A leucine, one of an adjacent pair in a loop, was the most distinctive residue of the site studied here. The target was a protein-tyrosine-phosphatase from Gammaproteobacteria, and the binder was a helical miniprotein of 77 residues. All structures and binding effects were predicted by computer, and none was measured.

The target sequence: MAEQLTVVFICMGNICRSPLAHAVFSQLVQQQGLQERITVDSAGTHANHTGKKPDIRAIKVARVNGYEVNKLRSKKITQKLMRQADYVLAMDQQNISDLQLAFGEPETNKIDLLLNYHSLLSGENVPDPYYRDYAAFENVLAMVENAALGLLQHIRHSHQV

The starting binder: MGEREWSILLEKYKAYLEKGFSPQAVIFTLELIKKRIGKEEVAELAKRLLKKISDNNERNRKLKKRIREFLEKLEKE

Predicted complex (target, then binder):
């Protein structure tokens, strides 16, 4: 049986940034024929949007760019999912702090910033677009697309897949 | 910044441009890089990118226009 890897994308509400990362990375995994080796999931640090669809602007920007997020539903990150994850990718430093407060080692050792896999923006946050305009969602998608490519390259190299 | 570091950064940005991201996303990325390397260094990056980007299609012409506007904005800061 081939090695199974679980990659989890985290933002605060799981309705704007992490659904976009989830869909982008899932499509890359599928395009590379890795869907049986890599499981993709997403969750929020907070429960206030649990069960909701992604933000309508996230749905729009995804669809215009050839991704689909409309079937995703917000959920809060759990201890179980943290244990299952091989990679926990946070959108910003606040997400990391919230995860560290909620969970302890060894689970928190898996947490990294998504943009550490971006070719140009290592160390930067993916800005929260919720209170901003549609252009902010376009910018988030572009950041996520580049970082997702870098993340997949890293996983393929590190796990020889 | 040293010349080796410039070569690495420029190659990374050229590869980024080849992915076909919108001019808006390209400019947004320059604004974020400015925060890290500063006004003078990002202006030099933008100037080098202008020399590399051909005028052979409308996307590239729009992108070069936006990069020139970015440079003009920097000079007013």
């Amino acid at each position: 049986m081939a090695e199974q890897l679980t990659v989890v994308f985290i933002c605060m509400g799981n309705i704007c940034r992490s659904p976009l990362a989830h869909a982008v990375f899932s499509q890359l995994v599928q395009q590379q024929g890795l869907q049986e080796r890599i499981t993709v999931d997403s969750a929020g640090t907070h429960a206030n949007h649990t069960g909701k669809k992604p933000d309508i602007r996230a749905i729009k920007v995804a669809r215009v760019n050839g991704y689909e997020v409309n079937k995703l539903r917000s959920k809060k990150i759990t201890q179980k999912l943290m244990r299952q994850a091989d990679y926990v990718l946070a959108m910003d430093q606040q997400n990391i702090s919230d995860l560290q407060l909620a969970f302890g080692e060894p689970e928190t050792n898996k947490i990294d910033l998504l943009l550490n896999y971006h070719s140009l923006l290592s160390g930067e946050n993916v800005p929260d677009p919720y209170y901003r305009d549609y252009a902010a969602f376009e910018n988030v998608l572009a950041m996520v697309e580049n970082a997702a490519l870098g993340l997949l390259q890293h996983i393929r190299h590190s796990h020889q897949v | 910044m040293g010349e080796r570091e410039w070569s690495i950064l420029l190659e990374k940005y050229k590869a980024y441009l080849e992915k076909g991201f919108s001019p808006q996303a390209v400019i947004f990325t320059l604004e974020l890089i400015k925060k890290r390397i500063g006004k003078e260094e990002v202006a030099e990056l933008a100037k080098r990118l202008l020399k590399k980007i051909s005028d052979n299609n409308e996307r590239n012409r729009k992108l070069k226009k936006r990069i020139r506007e970015f440079l003009e904005k920097l000079e007013k800061e």

Each variant was made from the best design so far, called the incumbent, and compared with it. At first this was the starting binder, which could not be placed reliably on the target.

The first variant changed Y to F at position 16, in the binder's first helix, and F to L at position 28, in its second. Under these edits, the interface was predicted to weaken. They removed a hydroxyl and an aromatic ring, but neither design had a trustworthy placement, so contacts could not explain the loss.

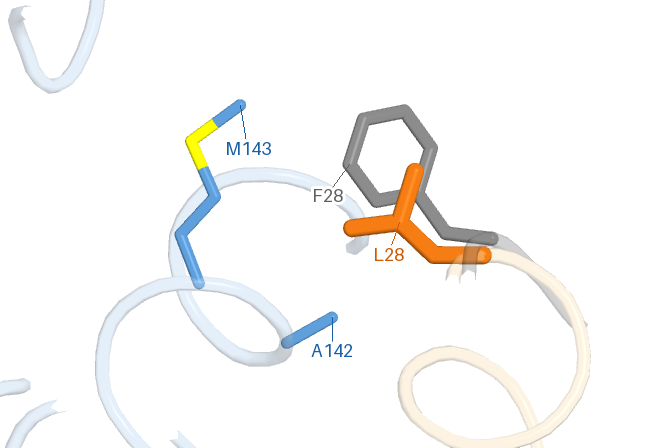
F to L at position 28 near target A142 and M143, with the old binder overlaid on the new pose, the old side chain gray, the new one orange and target residues blue. Here and below, any dashes link polar atoms that lie close in one sampled model; the text follows the consensus of the predictions, so the two can differ.

The next variant combined Y to R at position 16 with L to I at position 32, in the second helix. The model estimated that the pair diminished binding. With the pose still uncertain, neither the new charge nor the altered branching could be blamed.

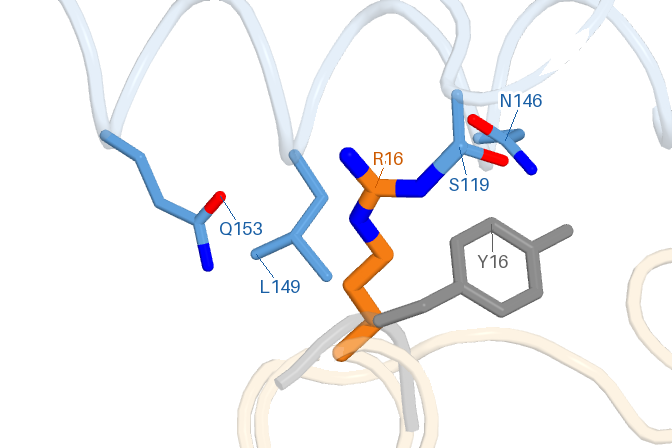
Y to R at position 16 near target S119, N146 and L149, with the old binder overlaid on the new pose.

A variant with L to E at position 32 and R to H at position 36, one turn along the helix, was expected to bind less tightly than the incumbent. It traded a hydrophobe for an acid and gave up a dependable positive charge, again without yielding reliable contacts to interpret.

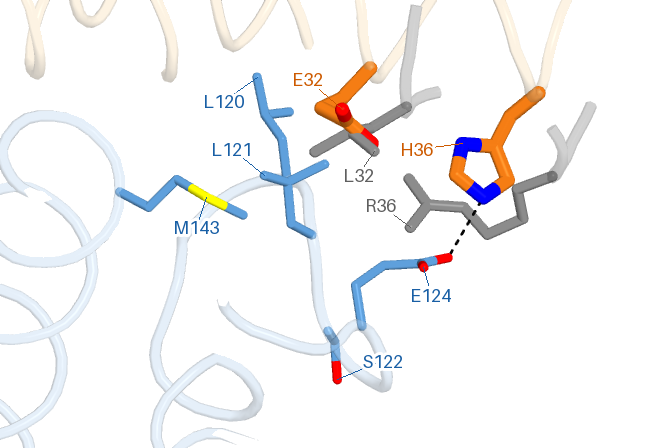
L to E at position 32 and R to H at position 36, with target L120, L121 and E124.

Set against the incumbent, L to I at position 32 with R to K at position 36 was computed to be stronger. A credible pose now emerged. Binder I32 lay against target L121 and E124, while binder K36 formed a salt bridge with target E124 and a hydrogen bond to the backbone of S122. A hydrophobe beside a flexible cation plausibly suited this mix of greasy and acidic groups, though neither edit was tested alone. Both were carried forward.

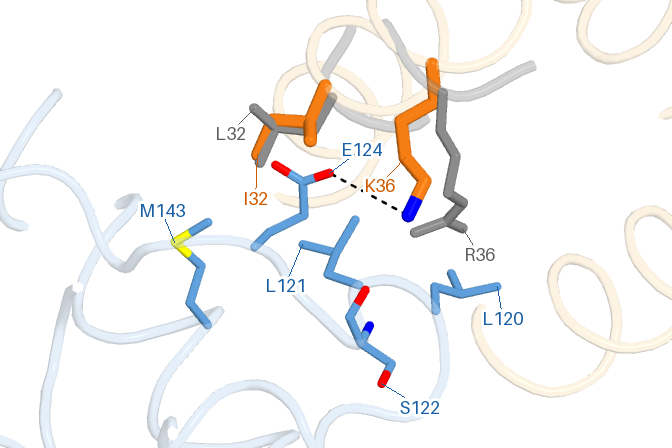
L to I at position 32 and R to K at position 36, with target L121, S122 and E124.

Under T to S at position 29, in the second helix, the predicted interface became much weaker. Binder T29 had rested on the target's leucine pair, L120 and L121, and with serine the pose became uncertain. The missing methyl group probably mattered while the binder relied on this patch.

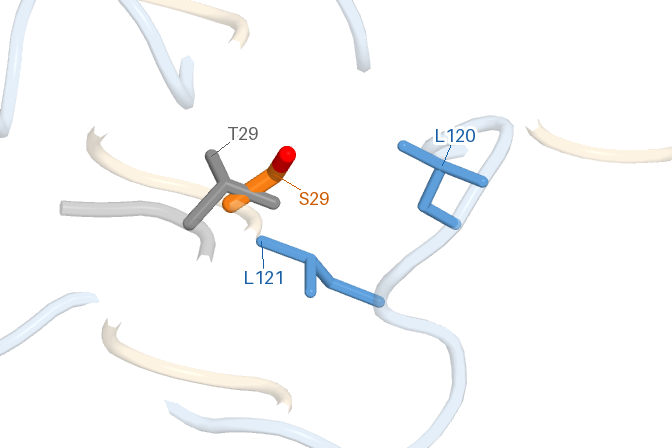
T to S at position 29, with target L120 and L121.

The model estimated that F to L at position 28, together with T to S at position 29, greatly diminished binding. Binder F28 had leaned on target N139 and M143, beside the threonine's contact with the leucine pair, and the variant had no dependable placement. Since the serine edit alone had been so costly, this said little about leucine.

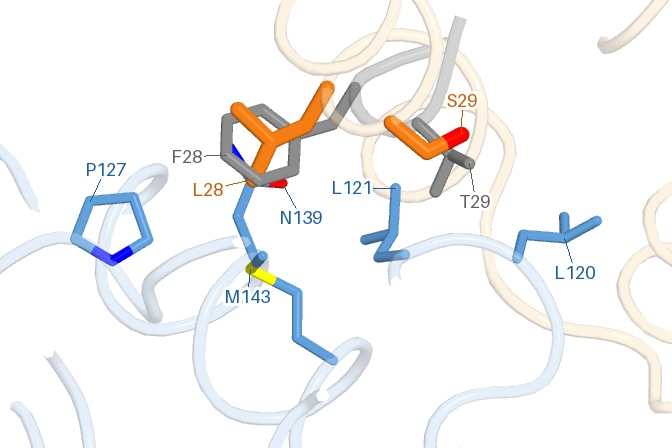
F to L at position 28 and T to S at position 29, with target L120, L121, N139 and M143.

Taken alone, K to M at position 14, in the first helix, was expected to bind about as tightly as the incumbent. Neither side chain touched the target consistently, which probably explained the indifference, although a hydrogen bond from binder Q24 to target E138 disappeared. The edit was not kept.

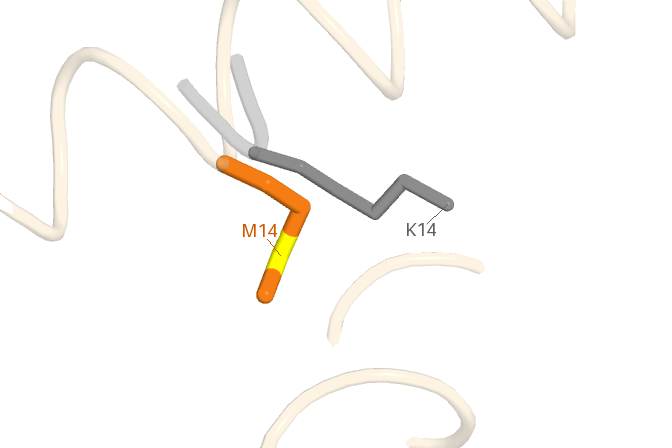
K to M at position 14, with no target residue close enough to draw.

Compared with the incumbent, F to E at position 28 was predicted to be far weaker. The ring's contacts with target N139 and M143 gave way to an unresolved pose. A carboxylate is costly to strip of water, and it probably fitted poorly beside a methionine and near the target's acidic E138.

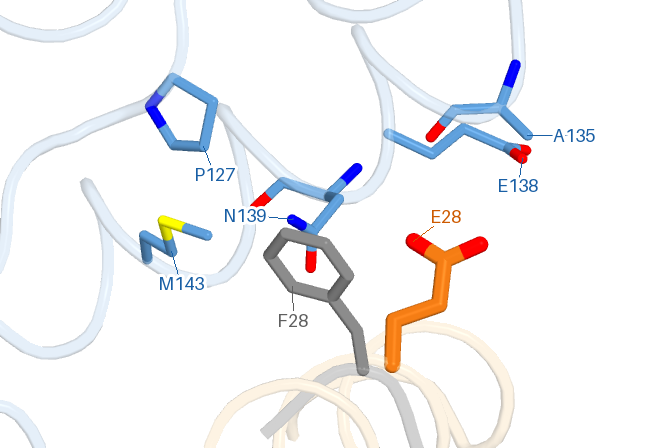
F to E at position 28, with target E138, N139 and M143.

With Q to N at position 24 and A to K at position 25, early in the second helix, the modelled interface became much weaker. Binder Q24 had hydrogen-bonded to target E138, N139 and the backbone of A135, while binder A25 had just grazed target A142. No reliable pose remained. The shorter amide may have failed to reach its partners, or the lysine may have lacked room.

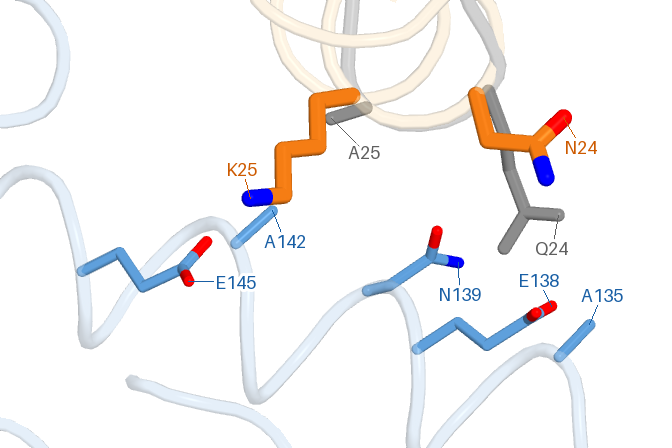
Q to N at position 24 and A to K at position 25, overlaid on the earlier pose, with target E138, N139 and A142.

The model estimated that K to L at position 19, in the first helix, combined with T to S at position 29, greatly boosted binding. Binder K19 had made no lasting contact. Leucine nestled against target L28 and L149, and its backbone hydrogen-bonded to target Q31, whereas binder S29 only brushed target L120.

The pose shifted as well. Binder Y13 and Y16 left target L120, binder K12 and Y16 gained hydrogen bonds to target S119 and N146 respectively, and binder F21 moved off target N146 and gained a contact with target L28. Because the serine edit alone had hurt the same incumbent, the likely source of the gain was L19, anchoring the binder on another hydrophobic patch. Both edits were carried forward.

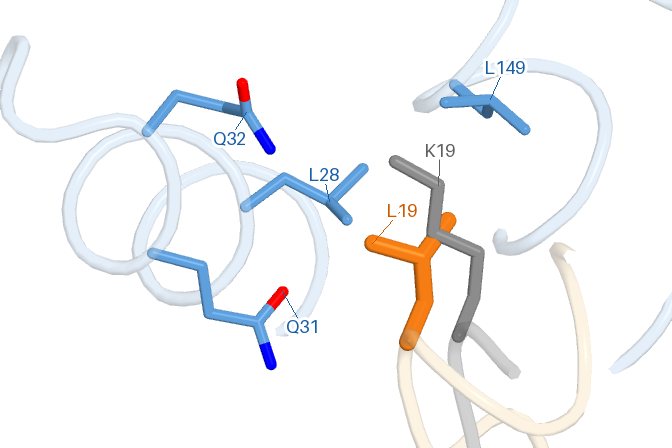
K to L at position 19 near target L28, Q31 and L149, with the old binder overlaid on the new pose.

A variant with L to F at position 19 and R to Y at position 66, in the fourth helix, was expected to bind less tightly than this new incumbent. Phenylalanine kept the leucine's partners, but tyrosine could not replace the salt bridge from binder R66 to target E138. Hydrogen bonds from binder Y16 to target N146 and from binder Q24 to target N139 also vanished, despite new packing by binder I8 and K12. Either the larger ring or the lost charge could have been responsible.

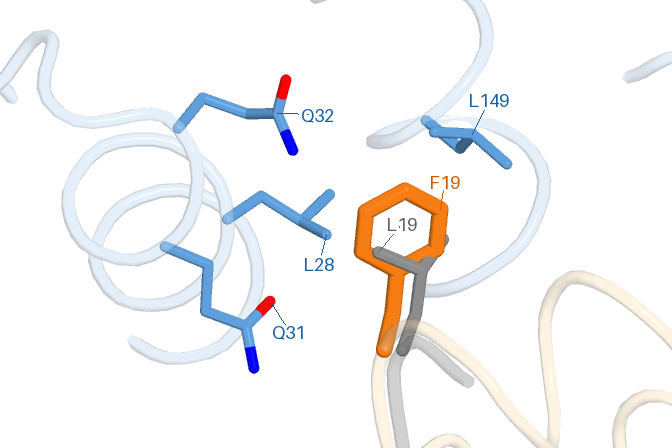
L to F at position 19, with target L28, Q31 and L149.

Against the incumbent, F to L at position 21 with S to E at position 22, in the loop between the first two helices, was computed to be far weaker. Binder F21 had covered target L28, E145 and L149. Binder S22 had touched target N65 and hydrogen-bonded to target E145 through both backbone and side chain. The variant could not be placed with confidence, perhaps because it shrank a hydrophobic contact and set one acid against another.

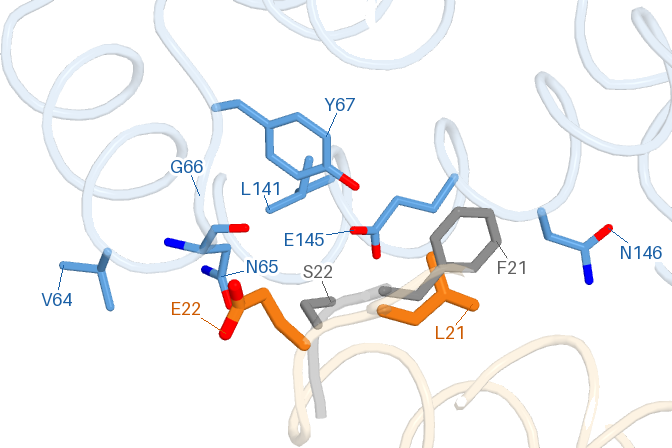
F to L at position 21 and S to E at position 22, overlaid on the earlier pose, with target N65 and E145.

Under S to A at position 22, the predicted interface became much weaker. Removing only the hydroxyl left the pose in doubt. This suggested that its hydrogen bond to target E145 was central, and glutamate could not have donated that bond either.

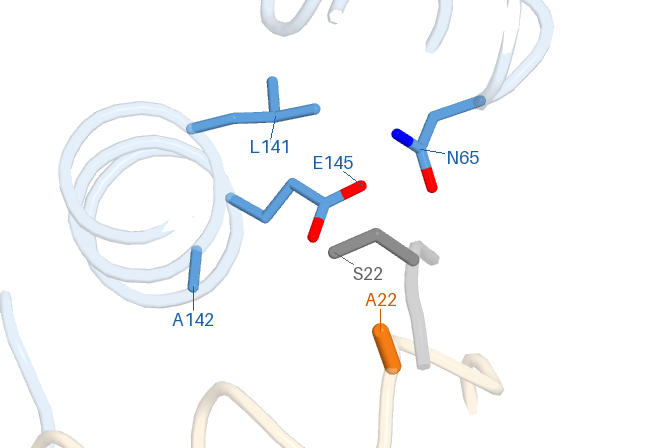
S to A at position 22, with target N65 and E145.

The model estimated that R to L at position 66 diminished binding. Leucine found no steady partner in place of the salt bridge to target E138, and binder F28 lost touch with target N139. A long cation apparently helped near this acid.

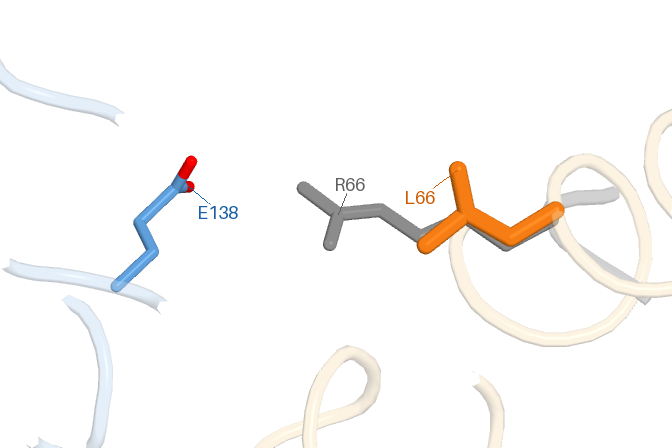
R to L at position 66, with target E138.

A variant with F to Y at position 28 and R to K at position 66 was expected to bind less tightly than the incumbent. Tyrosine retained target L121, N139 and M143 but lost A142, and lysine scarcely reached target E138. The added hydroxyl and the shorter cation were both plausible causes.

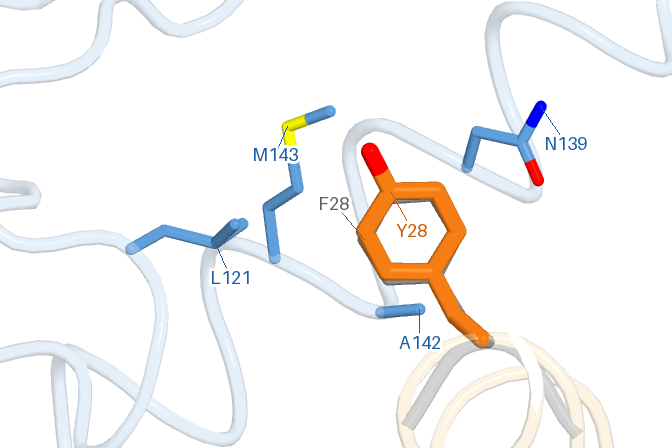
F to Y at position 28, with target L121, N139, A142 and M143.

Relative to the incumbent, Y to F at position 16 with I to L at position 32 was predicted to be stronger. Binder F16 exchanged the tyrosine's hydrogen bond to target N146 for packing against N146 and L149, while the restored L32 met target L120 and L121 as isoleucine had. Wider nonpolar contact around L149 may have helped, but the edits were not separated. Both were kept, and the gain came even though the salt bridge from binder R66 lapsed.

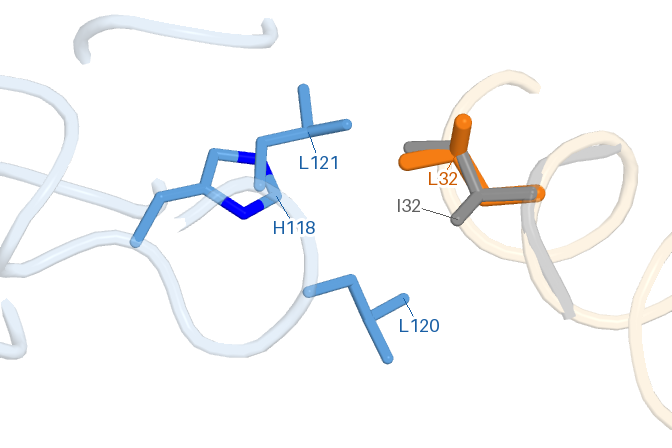
I to L at position 32, with target H118, L120 and L121.

Under F to L at position 28, now made alone, the modelled interface became stronger. The ring had touched target L121, N139 and M143, whereas leucine settled on target A142, and binder K36 gained contact with target L120. The smaller hydrophobe may have let the helix seat better in the shifted pose. Its earlier losses had come alongside other edits and before that shift. The edit was kept.

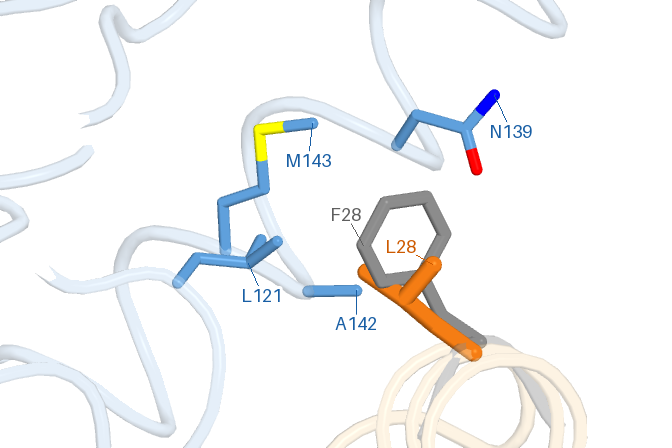
F to L at position 28, with target L121, N139, A142 and M143.

This variant was the best overall, with a confidently modelled interface and predicted binding far better than the start. It carried F16, L19, L28, S29 and K36, with position 32 back at its original leucine.

The final binder: MGEREWSILLEKYKAFLELGFSPQAVILSLELIKKKIGKEEVAELAKRLLKKISDNNERNRKLKKRIREFLEKLEKE

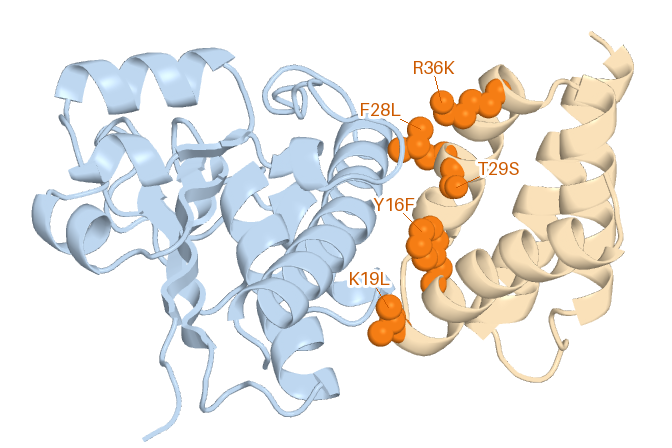
The final complex, with the target pale blue, the binder pale orange and side chains that differ from the start as orange spheres.

The predictions favored nonpolar cover for the target's L28 and L149, supplied by binder F16, L19 and F21, next to a serine at position 22 that hydrogen-bonded to target E145. Along the second helix, they favored keeping Q24 within reach of target N139, with small A25 and aliphatic L28 over target A142. Binder L32, I33 and the long side chain of K36 completed the interface at the target's L120 and L121 loop. Arginine was the preferred residue tried at position 66, although its salt bridge did not persist.

The predictions argued against removing the hydroxyl at position 22 or placing an acid at position 28 and, less certainly, against an acid at 22, a shorter amide at 24 or a lysine at 25. Preferences also depended on context: serine at position 29 was costly alone, yet acceptable once L19 had engaged the target.